A leucine sat at the heart of this site on an archaeal HTH bat-type domain-containing protein, part of a greasy helical patch bordered by charged and polar side chains. Facing it was a helical minibinder of 67 residues.

Target sequence: MREVRVRYSGAQLMRTDFKELLDICERITLMGTIWRDNEEGFLRQIFEIRMMEGQVIDSINDVHFMQIEDVLSVREEKGRVIHTAVVRNYHELGLIGGVIETAVVVPGSCIGRSEAVVIIRGSPEGCKQMVEGLRLWREPNSISVVDSTPEDMDYFTKDLTDARITAFAAAWKMGYYENPRKSSPTEIASSIGISRVTLTGHLRSIENHLASLMAKRLNL

Starting binder: MSRKESYISVLESLIRNILESSPNGLSSESRDRLYEVLENFRRSGDSSPSAFKEAIFELFEIKRENQ

Predicted starting complex, target first:
Amino acid sequence: MREVRVRYSGAQLMRTDFKELLDICERITLMGTIWRDNEEGFLRQIFEIRMMEGQVIDSINDVHFMQIEDVLSVREEKGRVIHTAVVRNYHELGLIGGVIETAVVVPGSCIGRSEAVVIIRGSPEGCKQMVEGLRLWREPNSISVVDSTPEDMDYFTKDLTDARITAFAAAWKMGYYENPRKSSPTEIASSIGISRVTLTGHLRSIENHLASLMAKRLNL
Amino acid sequence: MSRKESYISVLESLIRNILESSPNGLSSESRDRLYEVLENFRRSGDSSPSAFKEAIFELFEIKRENQ
Repeated sequence: MREVRVRYSGAQLMRTDFKELLDICERITLMGTIWRDNEEGFLRQIFEIRMMEGQVIDSINDVHFMQIEDVLSVREEKGRVIHTAVVRNYHELGLIGGVIETAVVVPGSCIGRSEAVVIIRGSPEGCKQMVEGLRLWREPNSISVVDSTPEDMDYFTKDLTDARITAFAAAWKMGYYENPRKSSPTEIASSIGISRVTLTGHLRSIENHLASLMAKRLNL
Repeated sequence: MSRKESYISVLESLIRNILESSPNGLSSESRDRLYEVLENFRRSGDSSPSAFKEAIFELFEIKRENQ
């Protein structure tokens, strides 16, 4: 398993369409990728978004490649508002990355006003292909190879099928994980065209996987 | 926008990036090769991720040859 870190400077980013984003937020950090919609051309991702002073989260919808689907939490840190949000990401880099099967962009990857750091993990060939795709988009400021660590791992999508991710995303958006719950397994299964038994199996599988990841982060 | 239309849009964007980033410009032959990659993808009827990936790496090879 190889890890590659690709860096762009803030000056480079301000000459790209990421300027639209960075006029609104100080930093956006990938927390995970839920879904790739090949028909509509977007990634559904969870981002932590640190807002510029005086900016509101709805302004992210003015960025031509971003759409807020849901805001999961809001907090304040040192006078800055930080949102954790579900976002549809239509950026061309998502489409380029989506055809590289043996490497992924992992949680902790970020875009900020001083730099972007794209953290890629996978096979040596997959990492090479990701880097080549990035270089076609824009030549990076630097590229470095580092050892992969277990605690930096995001395996949400590596170990999961699209069907399991779809079930979880549907459950999440229909309020299944809210208290009190706003949907039933039957309703969720119908919405994505599968049986209730299959849905329950998918949700249990993802819940066990996520619990295992949390246990590792807590050293349990 | 359909998947094929999205892939075409990305290939067009990448070609533009290559043309803009070439410090000495590209030969008319190399420029024609870039657009040939796009046209072959457009004509092929194959809109699979594999076909898109092949087109991307063809663009990369053309760019690398001109460094």

That leucine was the target's Leu136, and with Leu95, Ile96 and Val99 it met the binder's first and third helices. Each candidate was made from the best design so far, the template, and compared with it. All structures and mutation effects here came from computer prediction, with nothing measured.

With tyrosine in place of Phe52, the binder was expected to bind far less tightly. The phenylalanine had rested on the target's Leu95 and Val99, whereas the mutant could not be placed with confidence. Tyrosine adds only a hydroxyl, which may have been costly to bury among hydrocarbon side chains.

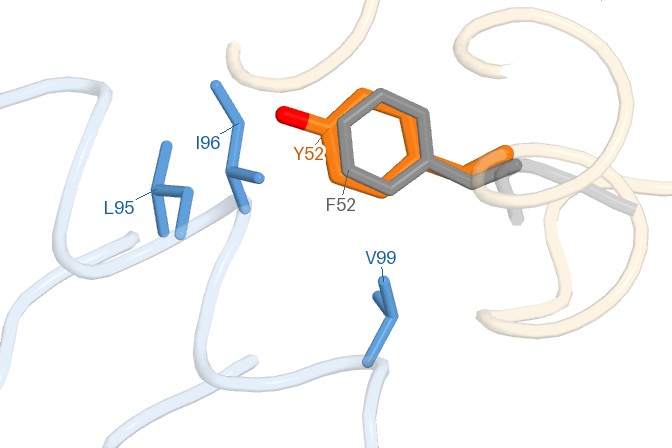
Tyrosine (new, orange) in place of Phe52 (old, gray), with the target's Leu95, Ile96 and Val99 in blue. Each close-up shows one of several predicted models, with close polar atoms joined by dashes; some don't hold up in repeat predictions, and the text doesn't count them.

Arginine in place of Phe57 sharply lowered predicted affinity. The ring had lain against the target's Gln129 and Glu132, and no reliable complex emerged without it. Although arginine could in principle pair with the glutamate, broad nonpolar contact seems to have mattered more.

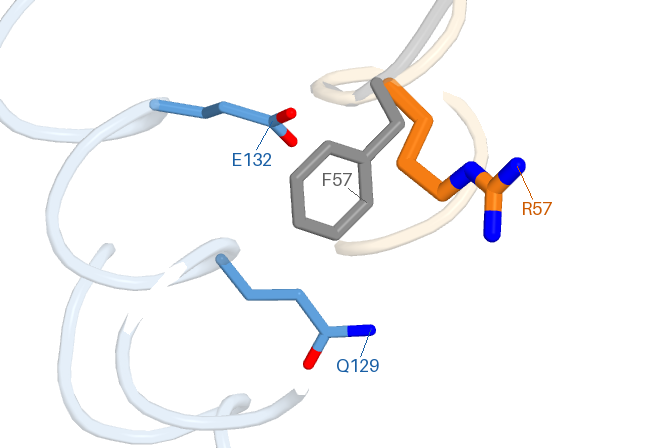
Arginine in place of Phe57, overlaid on the earlier pose, with target Gln129 and Glu132.

A candidate carrying phenylalanine in place of Ile56 underperformed the template in predicted binding. Isoleucine had touched the target's Ile96, and the ring reached Gly133 and Leu136 as well. The binder's Leu14 gained contact with target Trp137, but its Phe52 lost target Leu95, so the extra bulk may have disturbed neighboring packing.

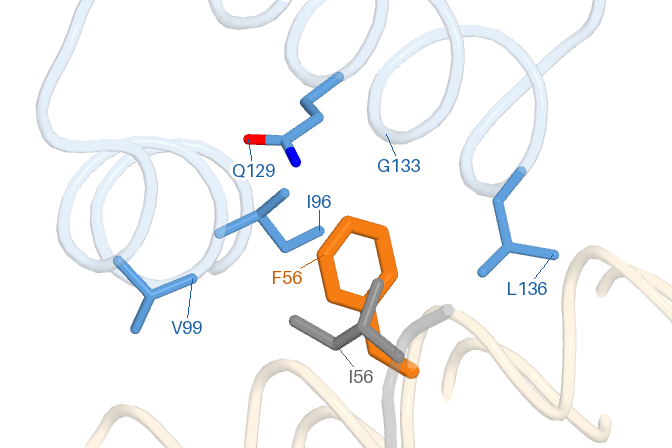
Phenylalanine in place of Ile56, with target Ile96, Val99, Gln129, Gly133 and Leu136.

Given arginine in place of Met1 and leucine in place of Phe52, the binder became a looser partner in the model. Position 1 only grazed the target before and after. Leucine kept the contact with target Val99 but lost Leu95, a plausible cause, though neither mutation was tested alone.

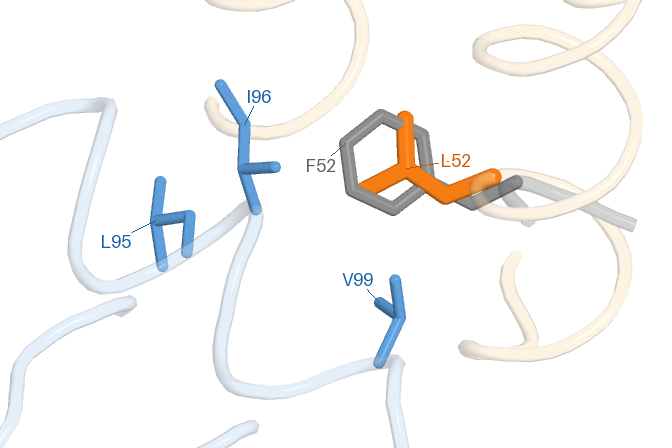
Leucine in place of Phe52, with target Leu95, Ile96 and Val99.

Glutamate in place of Gln67 was predicted to enhance affinity, and this candidate became the template. Both versions of the binder's terminal residue merely brushed the target's Arg135, so direct contacts did not explain the gain. Longer-range attraction between the new negative charge and that arginine was one possibility.

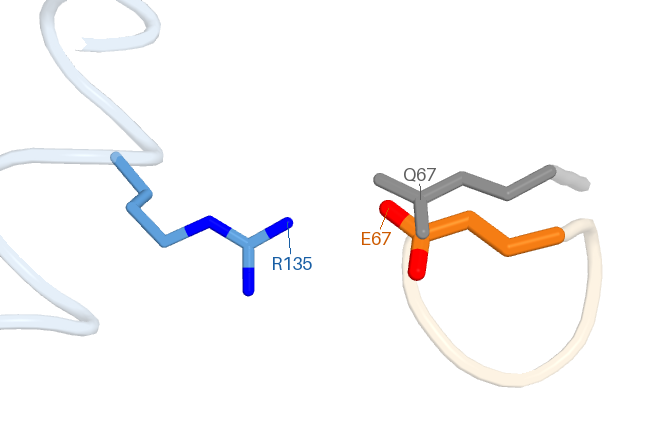
Glutamate in place of Gln67, with target Arg135.

With tyrosine in place of Asn17 and phenylalanine in place of Leu59, binding was expected to be much weaker. The asparagine had made hydrogen bonds to the target's Arg138 and the backbone of its Trp137, while the leucine hardly reached target Leu136. The double mutant had no dependable binding arrangement. Losing those hydrogen bonds was a likely cause, but either ring could have contributed.

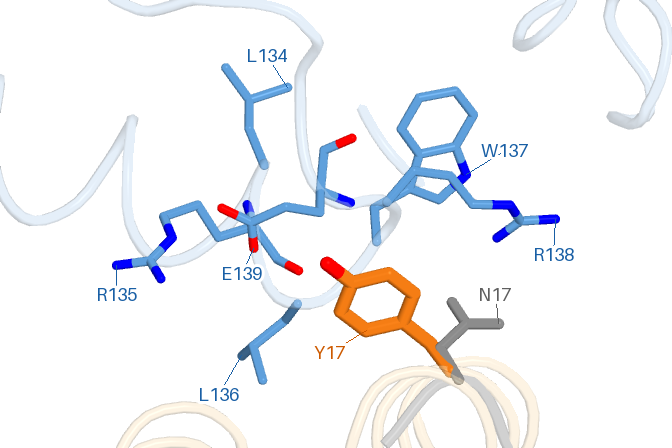
Tyrosine in place of Asn17, overlaid on the earlier pose, with the target stretch from Leu134 to Glu139.

Histidine in place of Ser13, together with valine in place of Ile56, cut computed affinity steeply. Histidine preserved serine's hydrogen bond to the target's Glu92 and also leaned against it. The shorter valine lost target Ile96 and only skimmed Val99. Elsewhere, the binder's Phe60 and Lys63 gained contacts while its Phe57 lost target Glu132. An underfilled core would fit the result, though the histidine could not be excluded.

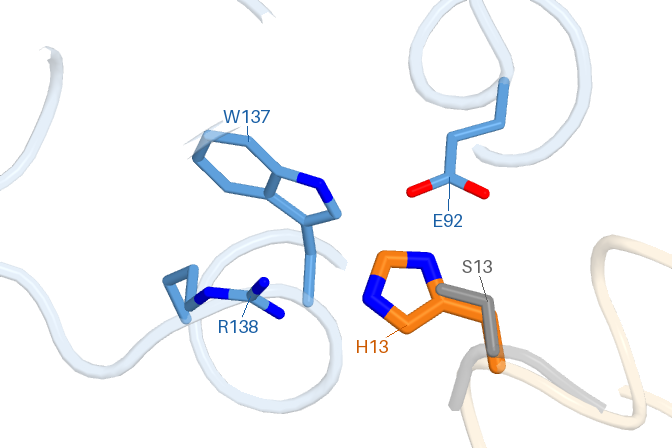
Histidine in place of Ser13, with target Glu92, Trp137 and Arg138.

The binder carrying methionine in place of Lys53 fell far short of the template in modelled binding. Lysine had lain across the target's Val99, and the mutant's position on the target was uncertain. Methionine could offer similar nonpolar contact, which suggested that the charged tip mattered too. In the starting design, that lysine had also hydrogen-bonded to target Gln129.

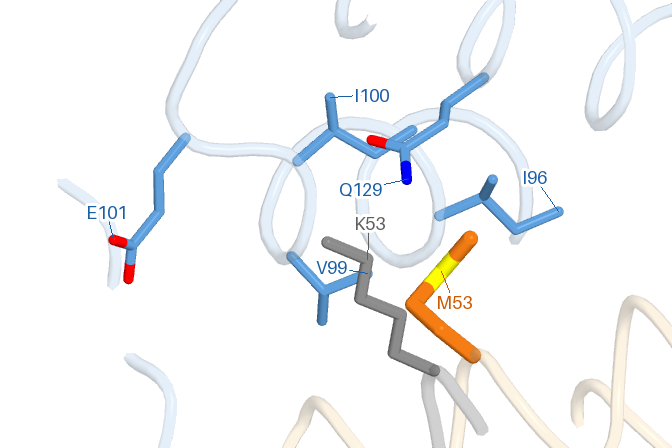
Methionine in place of Lys53, with target Ile96, Val99, Ile100, Glu101 and Gln129.

Phenylalanine in place of Ser6 and isoleucine in place of Pro49 made a far looser predicted partner. Both original residues had made only glancing contact. Now the binder sat differently, with Phe6 against the target's Ile96, Gln129, Glu132, Gly133 and Leu136, and Ile49 against its Glu92 and Ile96. The binder's Ile56 lost target Ile96, and its Phe57 lost Glu132. The added nonpolar surface apparently encouraged a different, poorer fit.

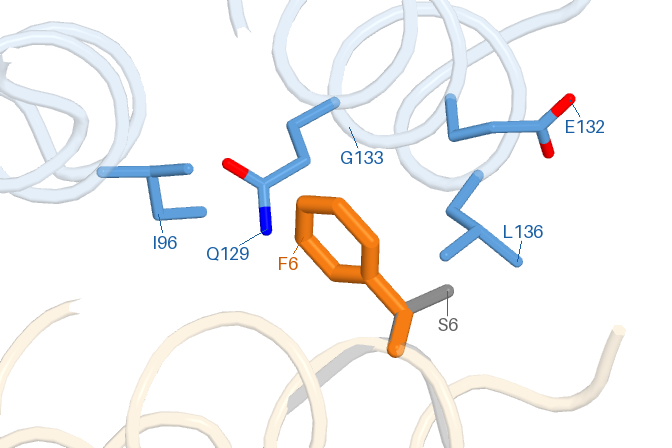
Phenylalanine in place of Ser6, with the old binder overlaid on the new pose, beside target Ile96, Gln129, Glu132, Gly133 and Leu136.

Phenylalanine in place of Asn17 was a strongly affinity-reducing mutation in the prediction. Its ring could not reproduce asparagine's hydrogen bonds at the target's Trp137 and Arg138, and no trustworthy complex was found. This single mutation strengthened the inference that the position needed a compact polar side chain.

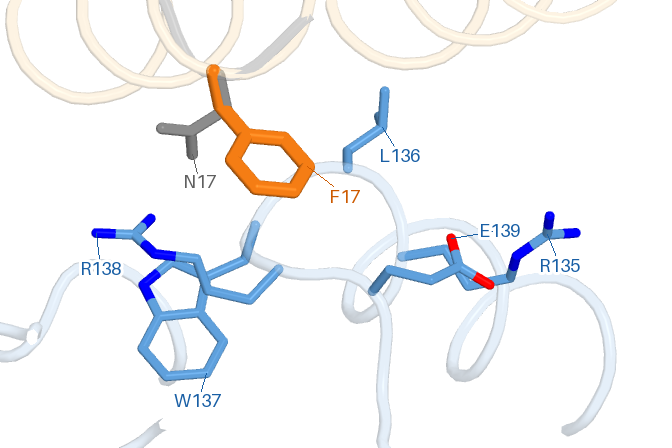
Phenylalanine in place of Asn17, overlaid on the earlier pose, with target Arg135, Leu136, Trp137, Arg138 and Glu139.

With glutamate in place of Lys53, the binder was expected to hold on far less tightly. Lysine's contact with target Val99 again gave way to an uncertain placement. Repulsion from the target's nearby Glu101 was conceivable, but neutral methionine had also fared badly, so the loss of lysine's positively charged tip better explained both results.

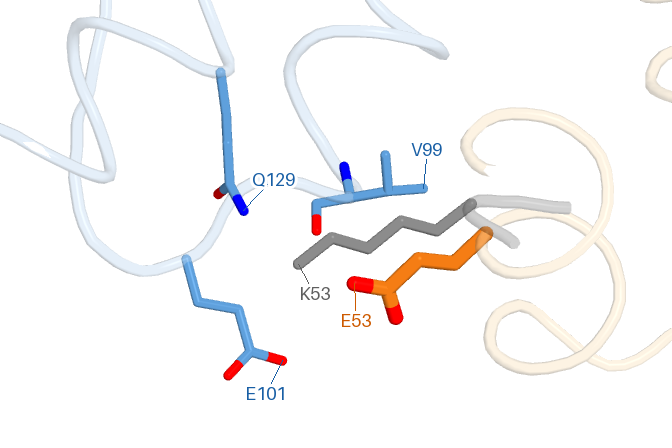
Glutamate in place of Lys53, with target Val99, Glu101 and Gln129.

Proline in place of Lys63 lowered predicted affinity. Lysine had lightly touched the target's Arg135 and Leu136, while proline made no lasting contact. The binder's Ile56 traded target Ile96 for Val99, and its Phe57 lost Glu132. Its Phe60 gained target Gly133 and its Arg64 formed a salt bridge with Glu132, evidently without making up the loss. Proline lacks the backbone hydrogen that helices rely on and may have distorted this one.

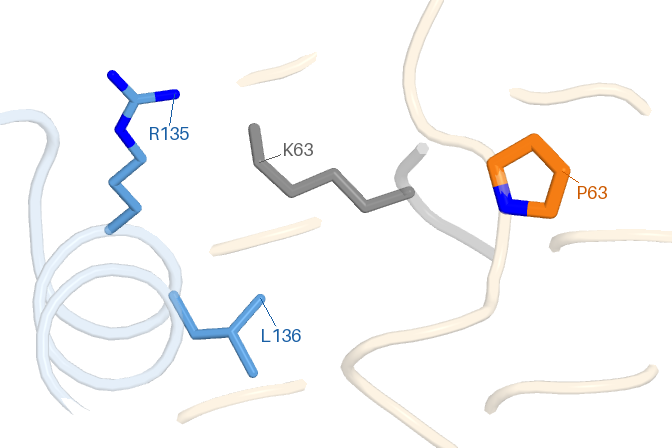
Proline in place of Lys63, with target Arg135 and Leu136.

A candidate with leucine in place of Phe60 trailed the template by a wide margin in computed binding. Leucine touched the target's Glu132 and Leu136 just as phenylalanine had, and the binder's Arg64 gained a salt bridge to Glu132. Nothing in these contacts accounted for the drop.

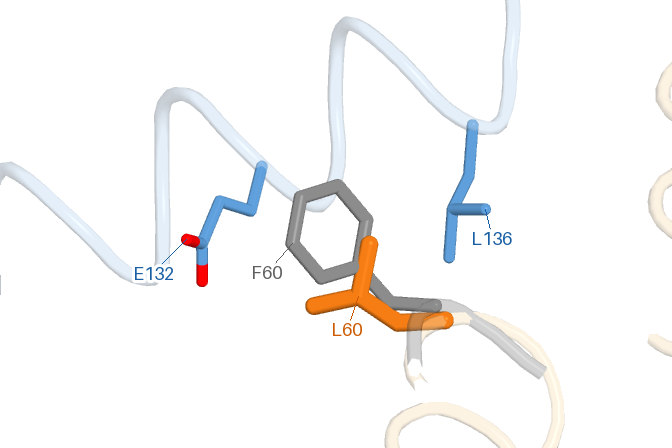
Leucine in place of Phe60, with target Glu132 and Leu136.

Given valine in place of Phe60, the binder was predicted to be a tighter partner, and it became the template. Valine likewise kept target Glu132 and Leu136, and the binder's Arg64 again paired with Glu132. Since leucine had done the same, the salt bridge alone could not explain the gain. Valine's short, branched shape may simply have fitted better.

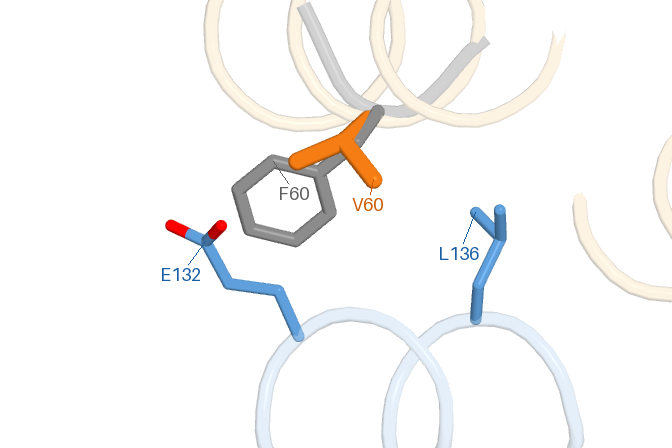
Valine in place of Phe60, with target Glu132 and Leu136.

Lysine in place of Tyr7, combined with glutamate in place of Val60, greatly reduced modelled affinity. Position 7 lost its faint contact with target Leu95. Glutamate still touched the target's Leu136 and Glu132, putting a charge against a greasy residue and another acid. The binder's Arg3 and Ile56 picked up contacts, but its Phe57 and Arg64 both lost target Glu132, and Lys53 lost the hydrogen bond it made to target Gln129 in this template. The glutamate was the likelier cause, though it was not tested alone.

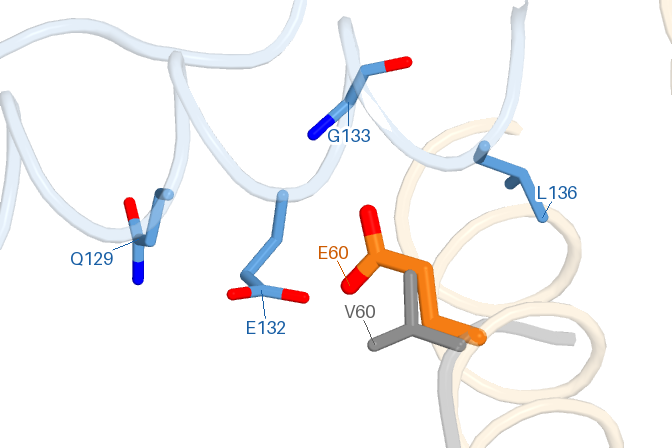
Glutamate in place of Val60, with target Gln129, Glu132, Gly133 and Leu136.

With phenylalanine in place of Ser22 and lysine in place of Arg64, the binder was expected to bind more tightly, and both mutations were kept. Neither residue at loop position 22 stayed in contact with the target. Lysine maintained the salt bridge to target Glu132 despite approaching the like-charged Lys128, and the binder's Lys63 gained a hydrogen bond to the backbone of target Arg135. That bond may have helped, but neither mutation could be credited individually.

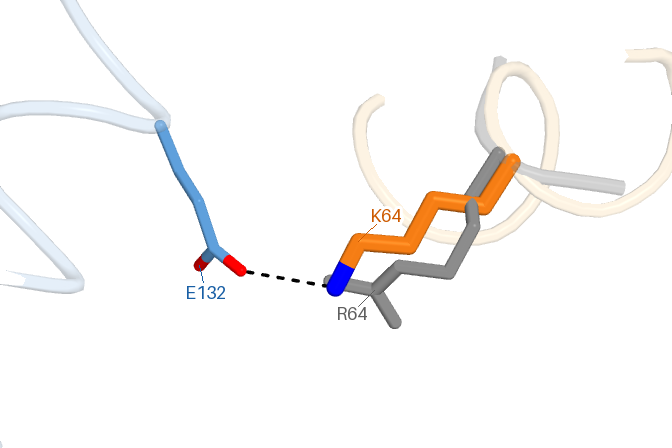
Lysine in place of Arg64, with target Glu132.

That candidate was the best overall, carrying Phe22, Val60, Lys64 and Glu67. Its interface was modelled with confidence, and its predicted binding was far better than the starting design's.

Final binder: MSRKESYISVLESLIRNILESFPNGLSSESRDRLYEVLENFRRSGDSSPSAFKEAIFELVEIKKENE

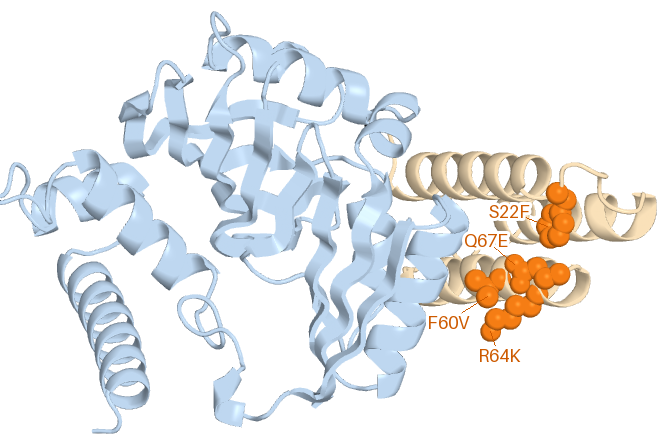
The final complex, with the target in pale blue, the binder in pale orange and the mutated side chains as orange spheres.

The predictions favored a closely fitted nonpolar core: the binder's Phe52 on target Leu95 and Val99, Ile56 on Ile96, Phe57 on Gln129 and Glu132, and Val60 on Glu132 and Leu136. The binder's Val10, Leu14 and Ile18 completed that core but were never varied. Around it, the favored designs kept polar partners, with the binder's Ser13 at target Glu92, Asn17 at Trp137 and Arg138, Lys53 at Gln129, Lys63 at Arg135 and Lys64 at Glu132, plus an acidic final residue.

The predictions disfavored tyrosine at binder position 52, arginine at 57, aromatic rings at 17 or 56, either replacement for Lys53, leucine at 60 and proline at 63. Paired mutations also cautioned against an acid at 60, smaller side chains at 52 or 56, and added greasy bulk at 6 and 49. On this target, predicted binding appeared to depend more on a precise fit than on touching additional residues.